# Reading a minibinder's interface with acyloxyacyl hydrolase

The surface covered by this binder is a patch of strands and loops on acyloxyacyl hydrolase from Thalassotalea sp. PS06, where tyrosine rings lie among polar and charged side chains. The binder is a helical protein of 68 residues. Every structure and outcome described here is computed, not measured.

Target sequence, possibly a single domain: MLVGKIRQYYSLRTTITCFSLFVCSGAAALDHNVSLSYSYPSAVQNIDIEKVELTYSTSDYSISEYLPIYLYPLLNIGQLQTSGGDGEILGAGGGVNYYLNYSLRLFGEGGVYWLSNYEFGEPGVAFKDYGGPIQFYYKVGSSFALSKDIEVGLAYQHMSNANRYDINPALNSIQLSFQYSF

Starting binder: MSEEDLTLEELVQKYIAEYPELLFDPDFNEVALAIKFMDKENEDEELDAEYRRRLREIARRIARRRGQ

Computed backbone of the complex, before any changes:
Amino acid sequence: MLVGKIRQYYSLRTTITCFSLFVCSGAAALDHNVSLSYSYPSAVQNIDIEKVELTYSTSDYSISEYLPIYLYPLLNIGQLQTSGGDGEILGAGGGVNYYLNYSLRLFGEGGVYWLSNYEFGEPGVAFKDYGGPIQFYYKVGSSFALSKDIEVGLAYQHMSNANRYDINPALNSIQLSFQYSF
Amino acid sequence: MSEEDLTLEELVQKYIAEYPELLFDPDFNEVALAIKFMDKENEDEELDAEYRRRLREIARRIARRRGQ
Repeated sequence: MLVGKIRQYYSLRTTITCFSLFVCSGAAALDHNVSLSYSYPSAVQNIDIEKVELTYSTSDYSISEYLPIYLYPLLNIGQLQTSGGDGEILGAGGGVNYYLNYSLRLFGEGGVYWLSNYEFGEPGVAFKDYGGPIQFYYKVGSSFALSKDIEVGLAYQHMSNANRYDINPALNSIQLSFQYSF
Repeated sequence: MSEEDLTLEELVQKYIAEYPELLFDPDFNEVALAIKFMDKENEDEELDAEYRRRLREIARRIARRRGQ
């Protein structure tokens, strides 16, 4: 509700007028970023496991007049792909960009995943139990712009349930990403 | 294609492609980042011309350094 109240900051007449002005000044002012990423565990696992994600983000929000630091919201969809079965991922979070120069940014992201499946494989053979469907993650990495529309990135990710469940093995990964912006 | 036909962001990319050392030039990056984050809804022709002028000045300095 707070986000909706912020969007309803003005009266109804003001809202209609402001919407019209936004349309006239260009609806394409919002940035859209779609990333495809692939993650591979940073350490040996008892089961083969990889992750593929699509991440949508929009609009960098400036938090400093002097430093090139920006905040952004994000949504994820993806899949844990294992030798013991697959699990779907839905996620939401936010991130911070720090621009070292025009082409190179450092970033940190944090968020929450919902996993459709959090137990993989068979006990005594190859098995992994992440404890429950809610997982928290952070990523730290860098991204390099190949053009105004295309970036490639490299990140480290940590995913765990933060001891919300009885079992918390966590997953640490190296992530390679390709982002298209429009 | 002339520089006048390019958007500011396209122009920044053109200069980086021609002079990759610009990524280490603080003056260039200040302008380029300002262009990246400028308000797209605010069509300020004076600001656009100012950014184009600053980019050309920086590019000319780099070109002279290379003997071009």

On the target, Y70, Y99, N101 and S147 lie in strands, while D31, D60, Y102, S103 and K148 lie in loops. Each trial edits the baseline, meaning the best design so far, and is compared with it.

## 1. Position 33

The binder's L33, in helix 3, rests against the target's Y99 and Y102. What follows from L to Y at position 33?

The edit is predicted to destabilize the complex greatly, and it is dropped. No reliable binding arrangement emerges. A rigid, bulkier phenol probably cannot fit where leucine meets the target's rings.

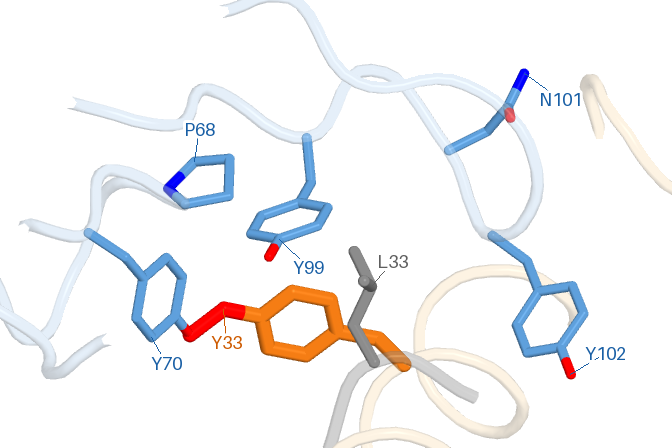
L to Y at position 33 near the target's Y99 and Y102, with the old side chain gray, the new one orange and target residues blue. The close-ups each come from a single predicted structure, whose polar contacts are dashed; the text follows the consensus of the predictions, so the two can differ.

## 2. Positions 13 and 34

In helix 1, the binder's Q13 touches the target's S147 and K148, while A34 in helix 3 has no lasting target contact. How do Q to N at position 13 and A to K at position 34 fare?

The calculation favors the pair, and both enter the baseline. N13 hydrogen-bonds to the target's Y102 and the backbone of K148, while K34 finds no steady partner. The shorter amide seems better placed for hydrogen bonding, although neither edit is tested alone.

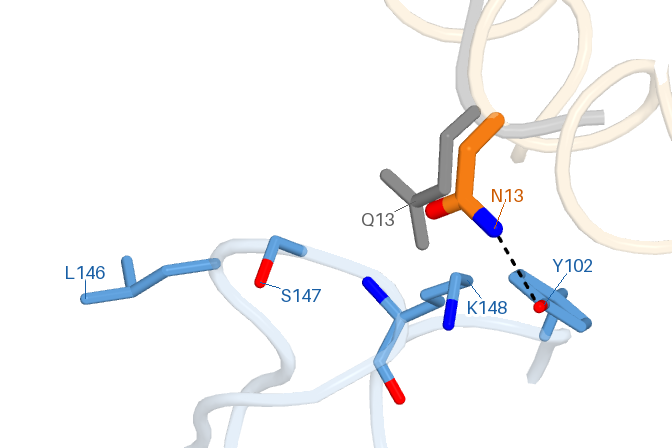
Q to N at position 13, with the target's Y102, S147 and K148.

## 3. Positions 23, 29 and 32

The binder's L23, in helix 2, lies against the target's N101 and S103, and its backbone hydrogen-bonds to N101. In helix 3, N29 touches N101 and hydrogen-bonds to the backbone of Y102, while A32 meets Y102. What comes of L to K at position 23, N to E at position 29 and A to Y at position 32?

The predicted effect is strongly negative, so the baseline stands. The binder cannot be placed with confidence. New charges and extra bulk could each disturb the fit around the target's N101 and Y102.

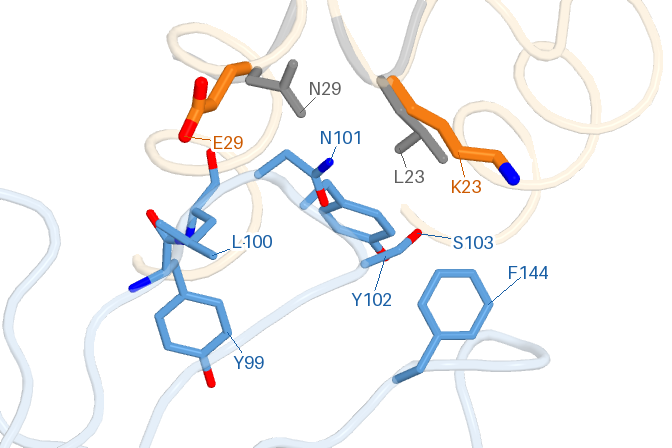
L to K at position 23 and N to E at position 29, near the target's N101, Y102 and S103.

## 4. Positions 9, 36 and 41

The binder's E9 (helix 1) touches the target's K148, K36 (helix 3) lies along Y99 and Y102, and E41 (a loop) grazes the target's A29. What is the effect of E to S at position 9, K to E at position 36 and E to A at position 41?

The set is heavily disfavored by the calculation and discarded. No dependable pose appears. Lysine's long chain and positive charge generally suit aromatic rings better than glutamate does, but the other edits may contribute.

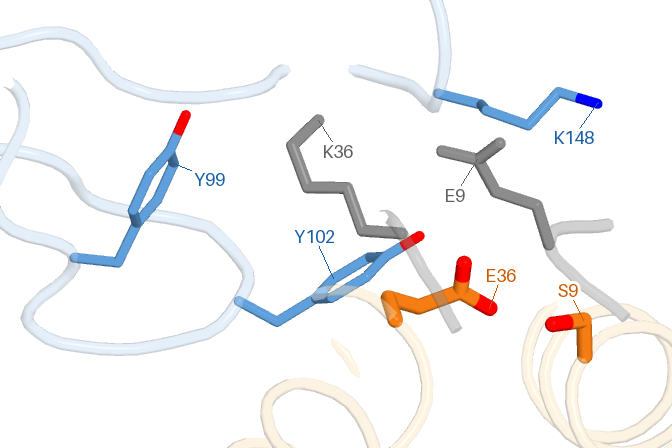
K to E at position 36 and E to S at position 9, with the target's Y99, Y102 and K148.

## 5. Positions 9, 33 and 37

The binder's E9 meets the target's K148, L33 meets Y99 and Y102, and F37 in helix 3 sits against D60, Y70 and Y99. How does the complex respond to E to N at position 9, L to Q at position 33 and F to I at position 37?

A large destabilization is predicted, and none is kept. The placement becomes uncertain. Making position 33 polar while removing the ring at 37 may spoil the fit against the target's tyrosines.

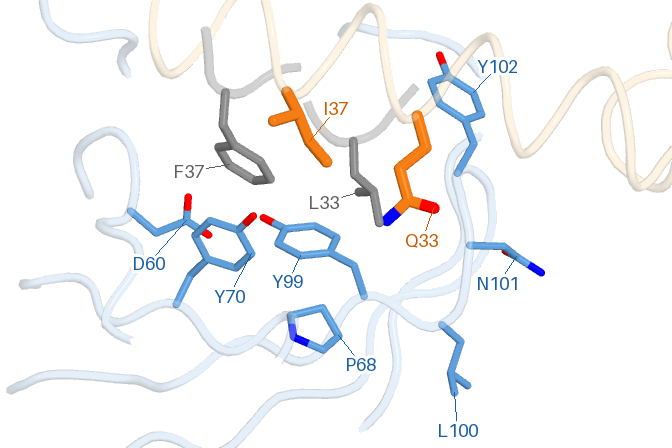
L to Q at position 33 and F to I at position 37, among the target's D60, Y70, Y99 and Y102.

## 6. Position 32

The binder's A32 sets its methyl group against the target's Y102. What does A to F at position 32 do?

The calculation strongly disfavors it, and alanine stays. No convincing pose is found. There is probably too little room for a ring, which would also fit the result with tyrosine in trial 3.

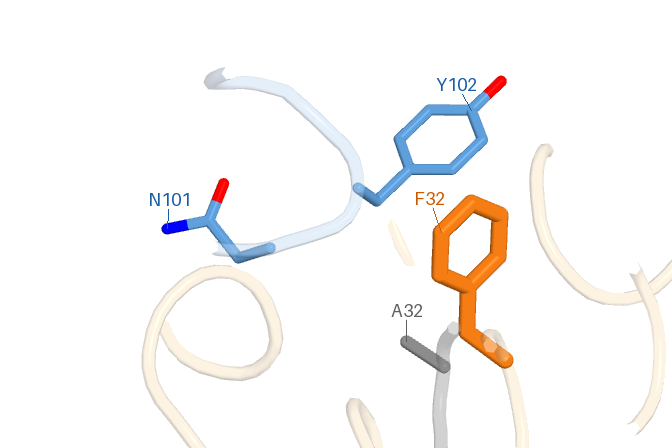
A to F at position 32, beside the target's N101 and Y102.

## 7. Position 42

The binder's N42 lies in a loop without steady target contact. What about N to E at position 42?

The predicted effect is neutral, and the baseline is unchanged. E42 also stays clear of the target, so its charge presumably meets mostly water.

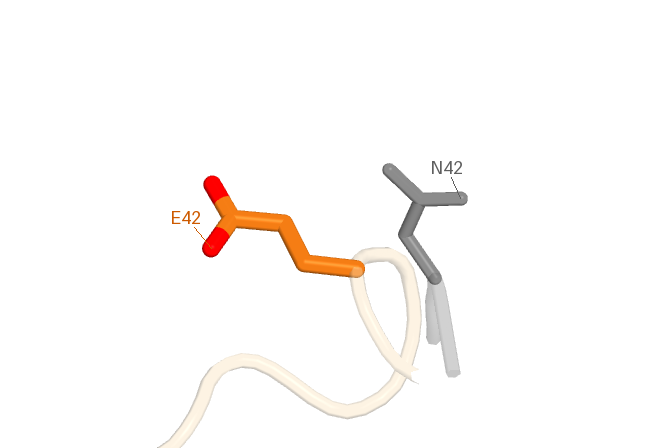
N to E at position 42, with no target residue near enough to be drawn.

## 8. Positions 12, 13 and 41

In helix 1, the binder's V12 touches the target's Y102, and N13 hydrogen-bonds to Y102 and the K148 backbone. E41 only brushes the target's A29. What results from V to M at position 12, N to K at position 13 and E to V at position 41?

Together they are predicted to destabilize the complex severely, and they are set aside. No trustworthy arrangement remains. Lysine lacks asparagine's short amide and could repel the target's K148, though its share of the loss is unknown.

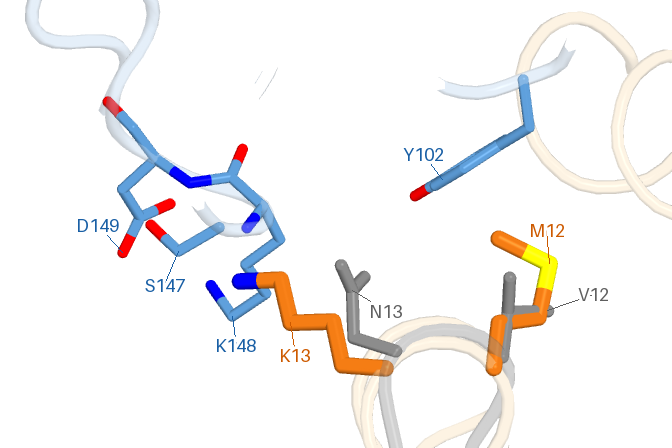
N to K at position 13 and V to M at position 12, near the target's Y102 and K148.

## 9. Position 37

The binder's F37 nestles against the target's D60, Y70 and Y99. How is F to H at position 37 received?

This edit is predicted to stabilize the complex and joins the baseline. H37 keeps the same neighbors and adds a hydrogen bond to D60. Histidine appears to suit this mixed site by offering a flat ring to the tyrosines and an NH group to the carboxylate.

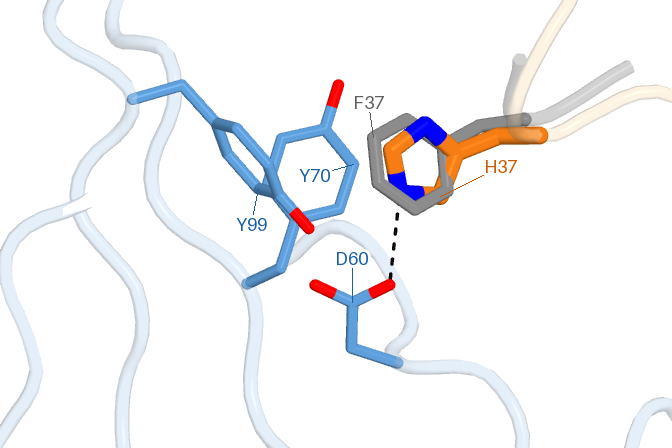
F to H at position 37, with the target's D60, Y70 and Y99.

## 10. Positions 5, 12 and 43

The binder's V12 contacts the target's Y102, while its loop residues D5 and E43 have no regular partner on the target. What happens with D to E at position 5, V to I at position 12 and E to L at position 43?

The predicted effect is positive, and all three are carried forward. I12 still touches Y102, E5 and L43 stay off the interface, and the binder's K40 loses a salt bridge to the target's D31. Isoleucine may cover the ring more fully, but the contacts do not clearly explain the gain.

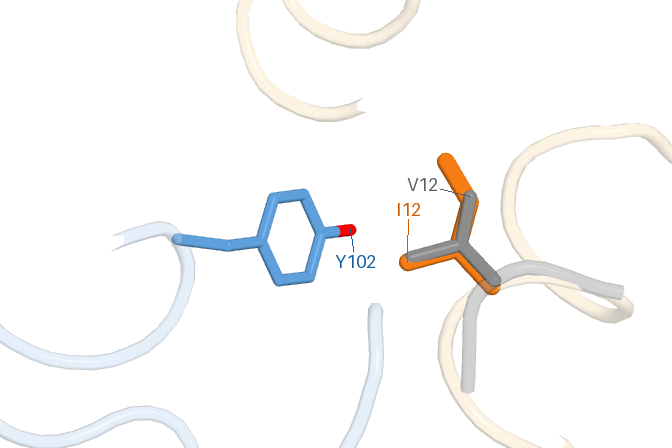
V to I at position 12, next to the target's Y102.

## 11. Positions 33, 36 and 37

The binder's L33 and K36 lie against the target's Y99 and Y102, and H37 hydrogen-bonds to D60 beside Y70 and Y99. Where do L to K at position 33, K to E at position 36 and H to R at position 37 lead?

The calculation disfavors them by a wide margin, and the baseline holds. The binder adopts a different pose. K33 and R37 form salt bridges with the target's E151, R37 hydrogen-bonds to the K148 backbone, and E36 hydrogen-bonds to Y102. These links apparently cannot replace the original fit, including the contacts with D60 and Y70.

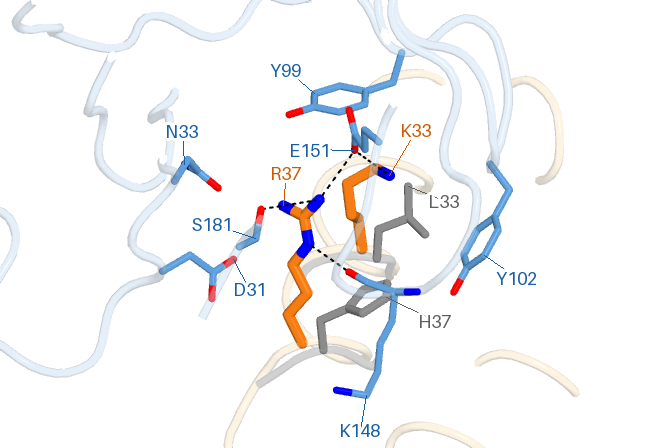
H to R at position 37 and L to K at position 33, with the target's Y99, K148 and E151.

## 12. Position 40

The binder's K40, in a loop, now only skims the target's D31. What is predicted for K to R at position 40?

The calculation shows no real preference, so lysine remains. R40 forms a salt bridge with D31, but an ion pair at the edge of an interface may gain little over contact with water.

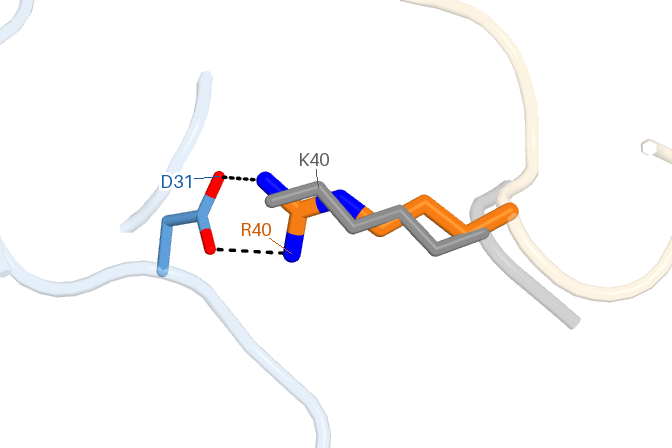
K to R at position 40, with the target's D31.

## 13. Positions 13, 16 and 37

The binder's N13 hydrogen-bonds to the target's Y102 and K148 backbone, I16 in helix 1 leans on Y102, and H37 hydrogen-bonds to D60. How do N to M at position 13, I to T at position 16 and H to Y at position 37 turn out?

The predicted effect is sharply negative, and the edits are left behind. The pose is unresolved. Methionine cannot reproduce the amide's bonds, threonine offers less nonpolar surface, and tyrosine may crowd its site; any of these could matter.

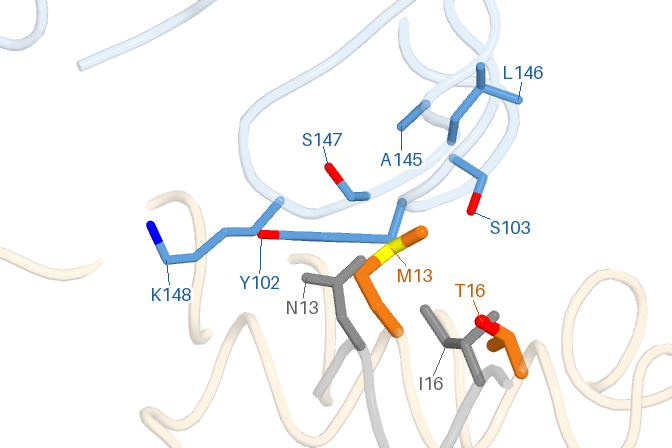
N to M at position 13 and I to T at position 16, near the target's Y102, S147 and K148.

## 14. Positions 33, 36 and 37

The binder's L33 and K36 cover the target's Y99 and Y102, while H37 meets D60, Y70 and Y99. What follows from L to Y at position 33, K to W at position 36 and H to V at position 37?

A major destabilization is predicted, leaving the baseline as it is. No credible pose forms. Tyrosine at 33 is already heavily disfavored alone in trial 1, so this says little about the other two edits.

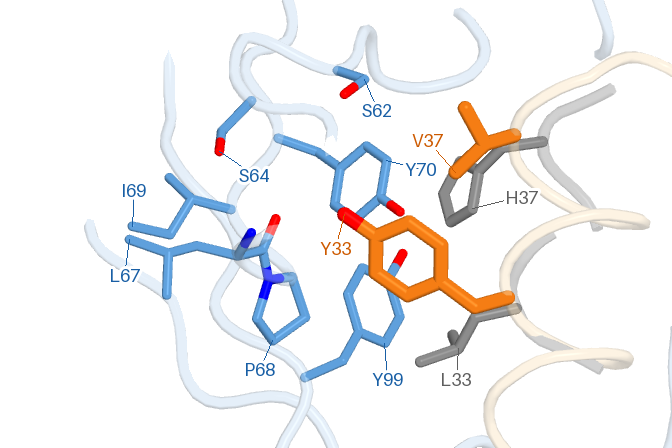
L to Y at position 33 and H to V at position 37, near the target's P68, Y70 and Y99.

## 15. Position 40

The binder's K40 has just a glancing contact with the target's D31. How does K to N at position 40 compare?

Predicted stability is essentially unchanged, and the edit is not adopted. N40 has no steady target contact. With lysine, arginine and asparagine faring alike, pairing with D31 appears dispensable.

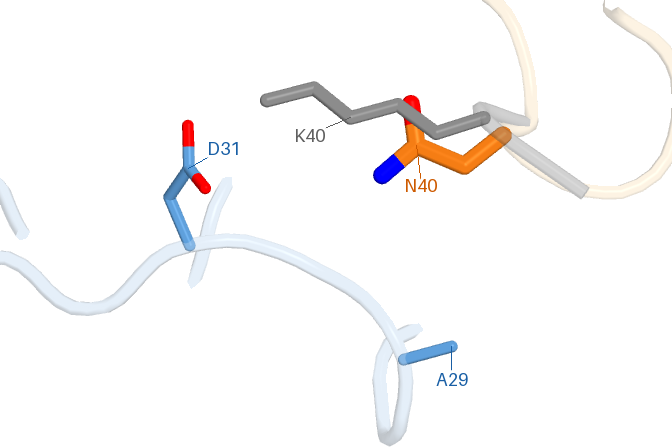
K to N at position 40, near the target's A29 and D31.

## 16. Position 37

The binder's H37 touches the target's Y70 and Y99 and hydrogen-bonds to D60. What does H to F at position 37 bring?

It is disfavored by the calculation, so histidine stays. F37 touches the same residues without the hydrogen bond, and the binder's L23 gains contact with the target's F144. Mirroring trial 9, this suggests that the bond to D60 gives histidine its advantage.

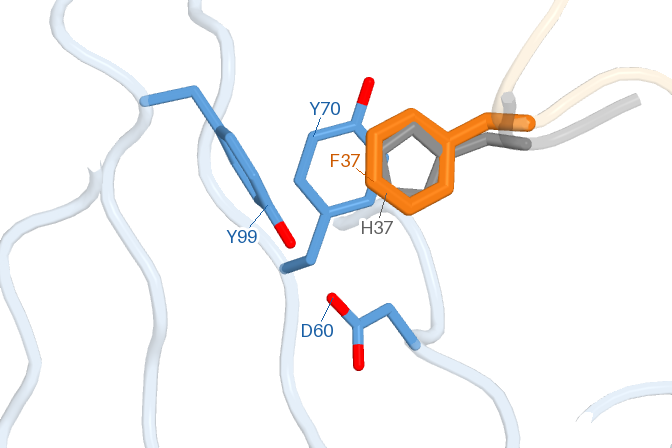
H to F at position 37, with the target's D60, Y70 and Y99.

## 17. Positions 9 and 29

The binder's E9 touches the target's K148, while N29 meets N101 and hydrogen-bonds to the Y102 backbone. What comes of E to R at position 9 and N to D at position 29?

The pair is predicted to destabilize the complex greatly and is dropped. D29 keeps asparagine's contacts, and R9 and the binder's K40 form salt bridges with the target's D31. However, N13 loses its hydrogen bonds to Y102 and K148, and L23 no longer rests against N101. Helix 1 may have shifted, trading well-placed bonds for less useful ion pairs.

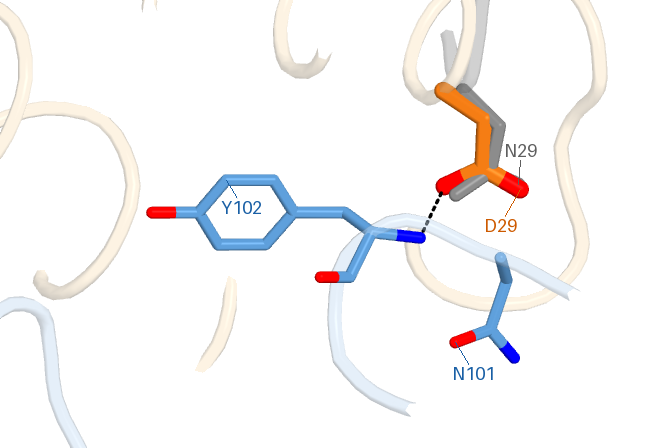
N to D at position 29, with the target's N101 and Y102.

## What this target wants from a binder

The best design is the baseline set in trial 10: MSEEELTLEELINKYIAEYPELLFDPDFNEVALKIKHMDKENLDEELDAEYRRRLREIARRIARRRGQ

It carries E5, I12, N13, K34, H37 and L43. The calculation favors it far above the starting binder and models its interface with confidence.

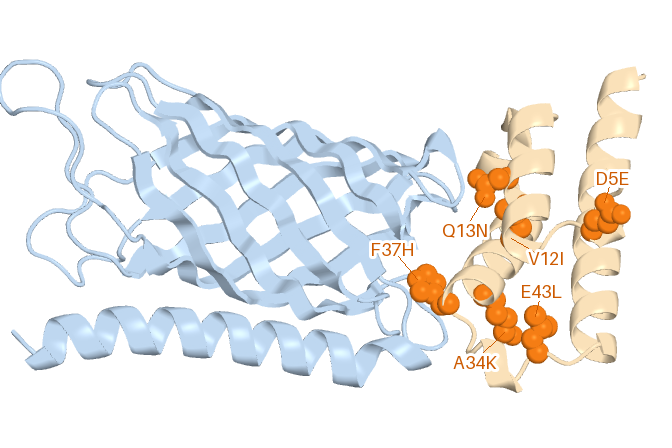
The final complex, with the target pale blue, the binder pale orange and side chains that differ from the start shown as orange spheres.

The predictions favor a close, largely nonpolar fit around the target's Y99 and Y102: isoleucine at binder positions 12 and 16, small alanine at 32, leucine at 33 and a long lysine at 36. The binder's L23 and N29 hold the region around the target's N101, while E9 and E10 lie against K148. Among these, only positions 32 and 33 are tested alone.

They also favor compact hydrogen-bonding side chains beside that core. Histidine at 37, reaching the target's D60, has the clearest support. Asparagine at 13, linking the target's Y102 and K148 backbone, comes from a paired edit.

The predictions argue against aromatic rings at 32 or 33, and against giving up core contacts for new salt bridges. Loop positions 40 and 42 tolerate the substitutions tried, with no predicted gain.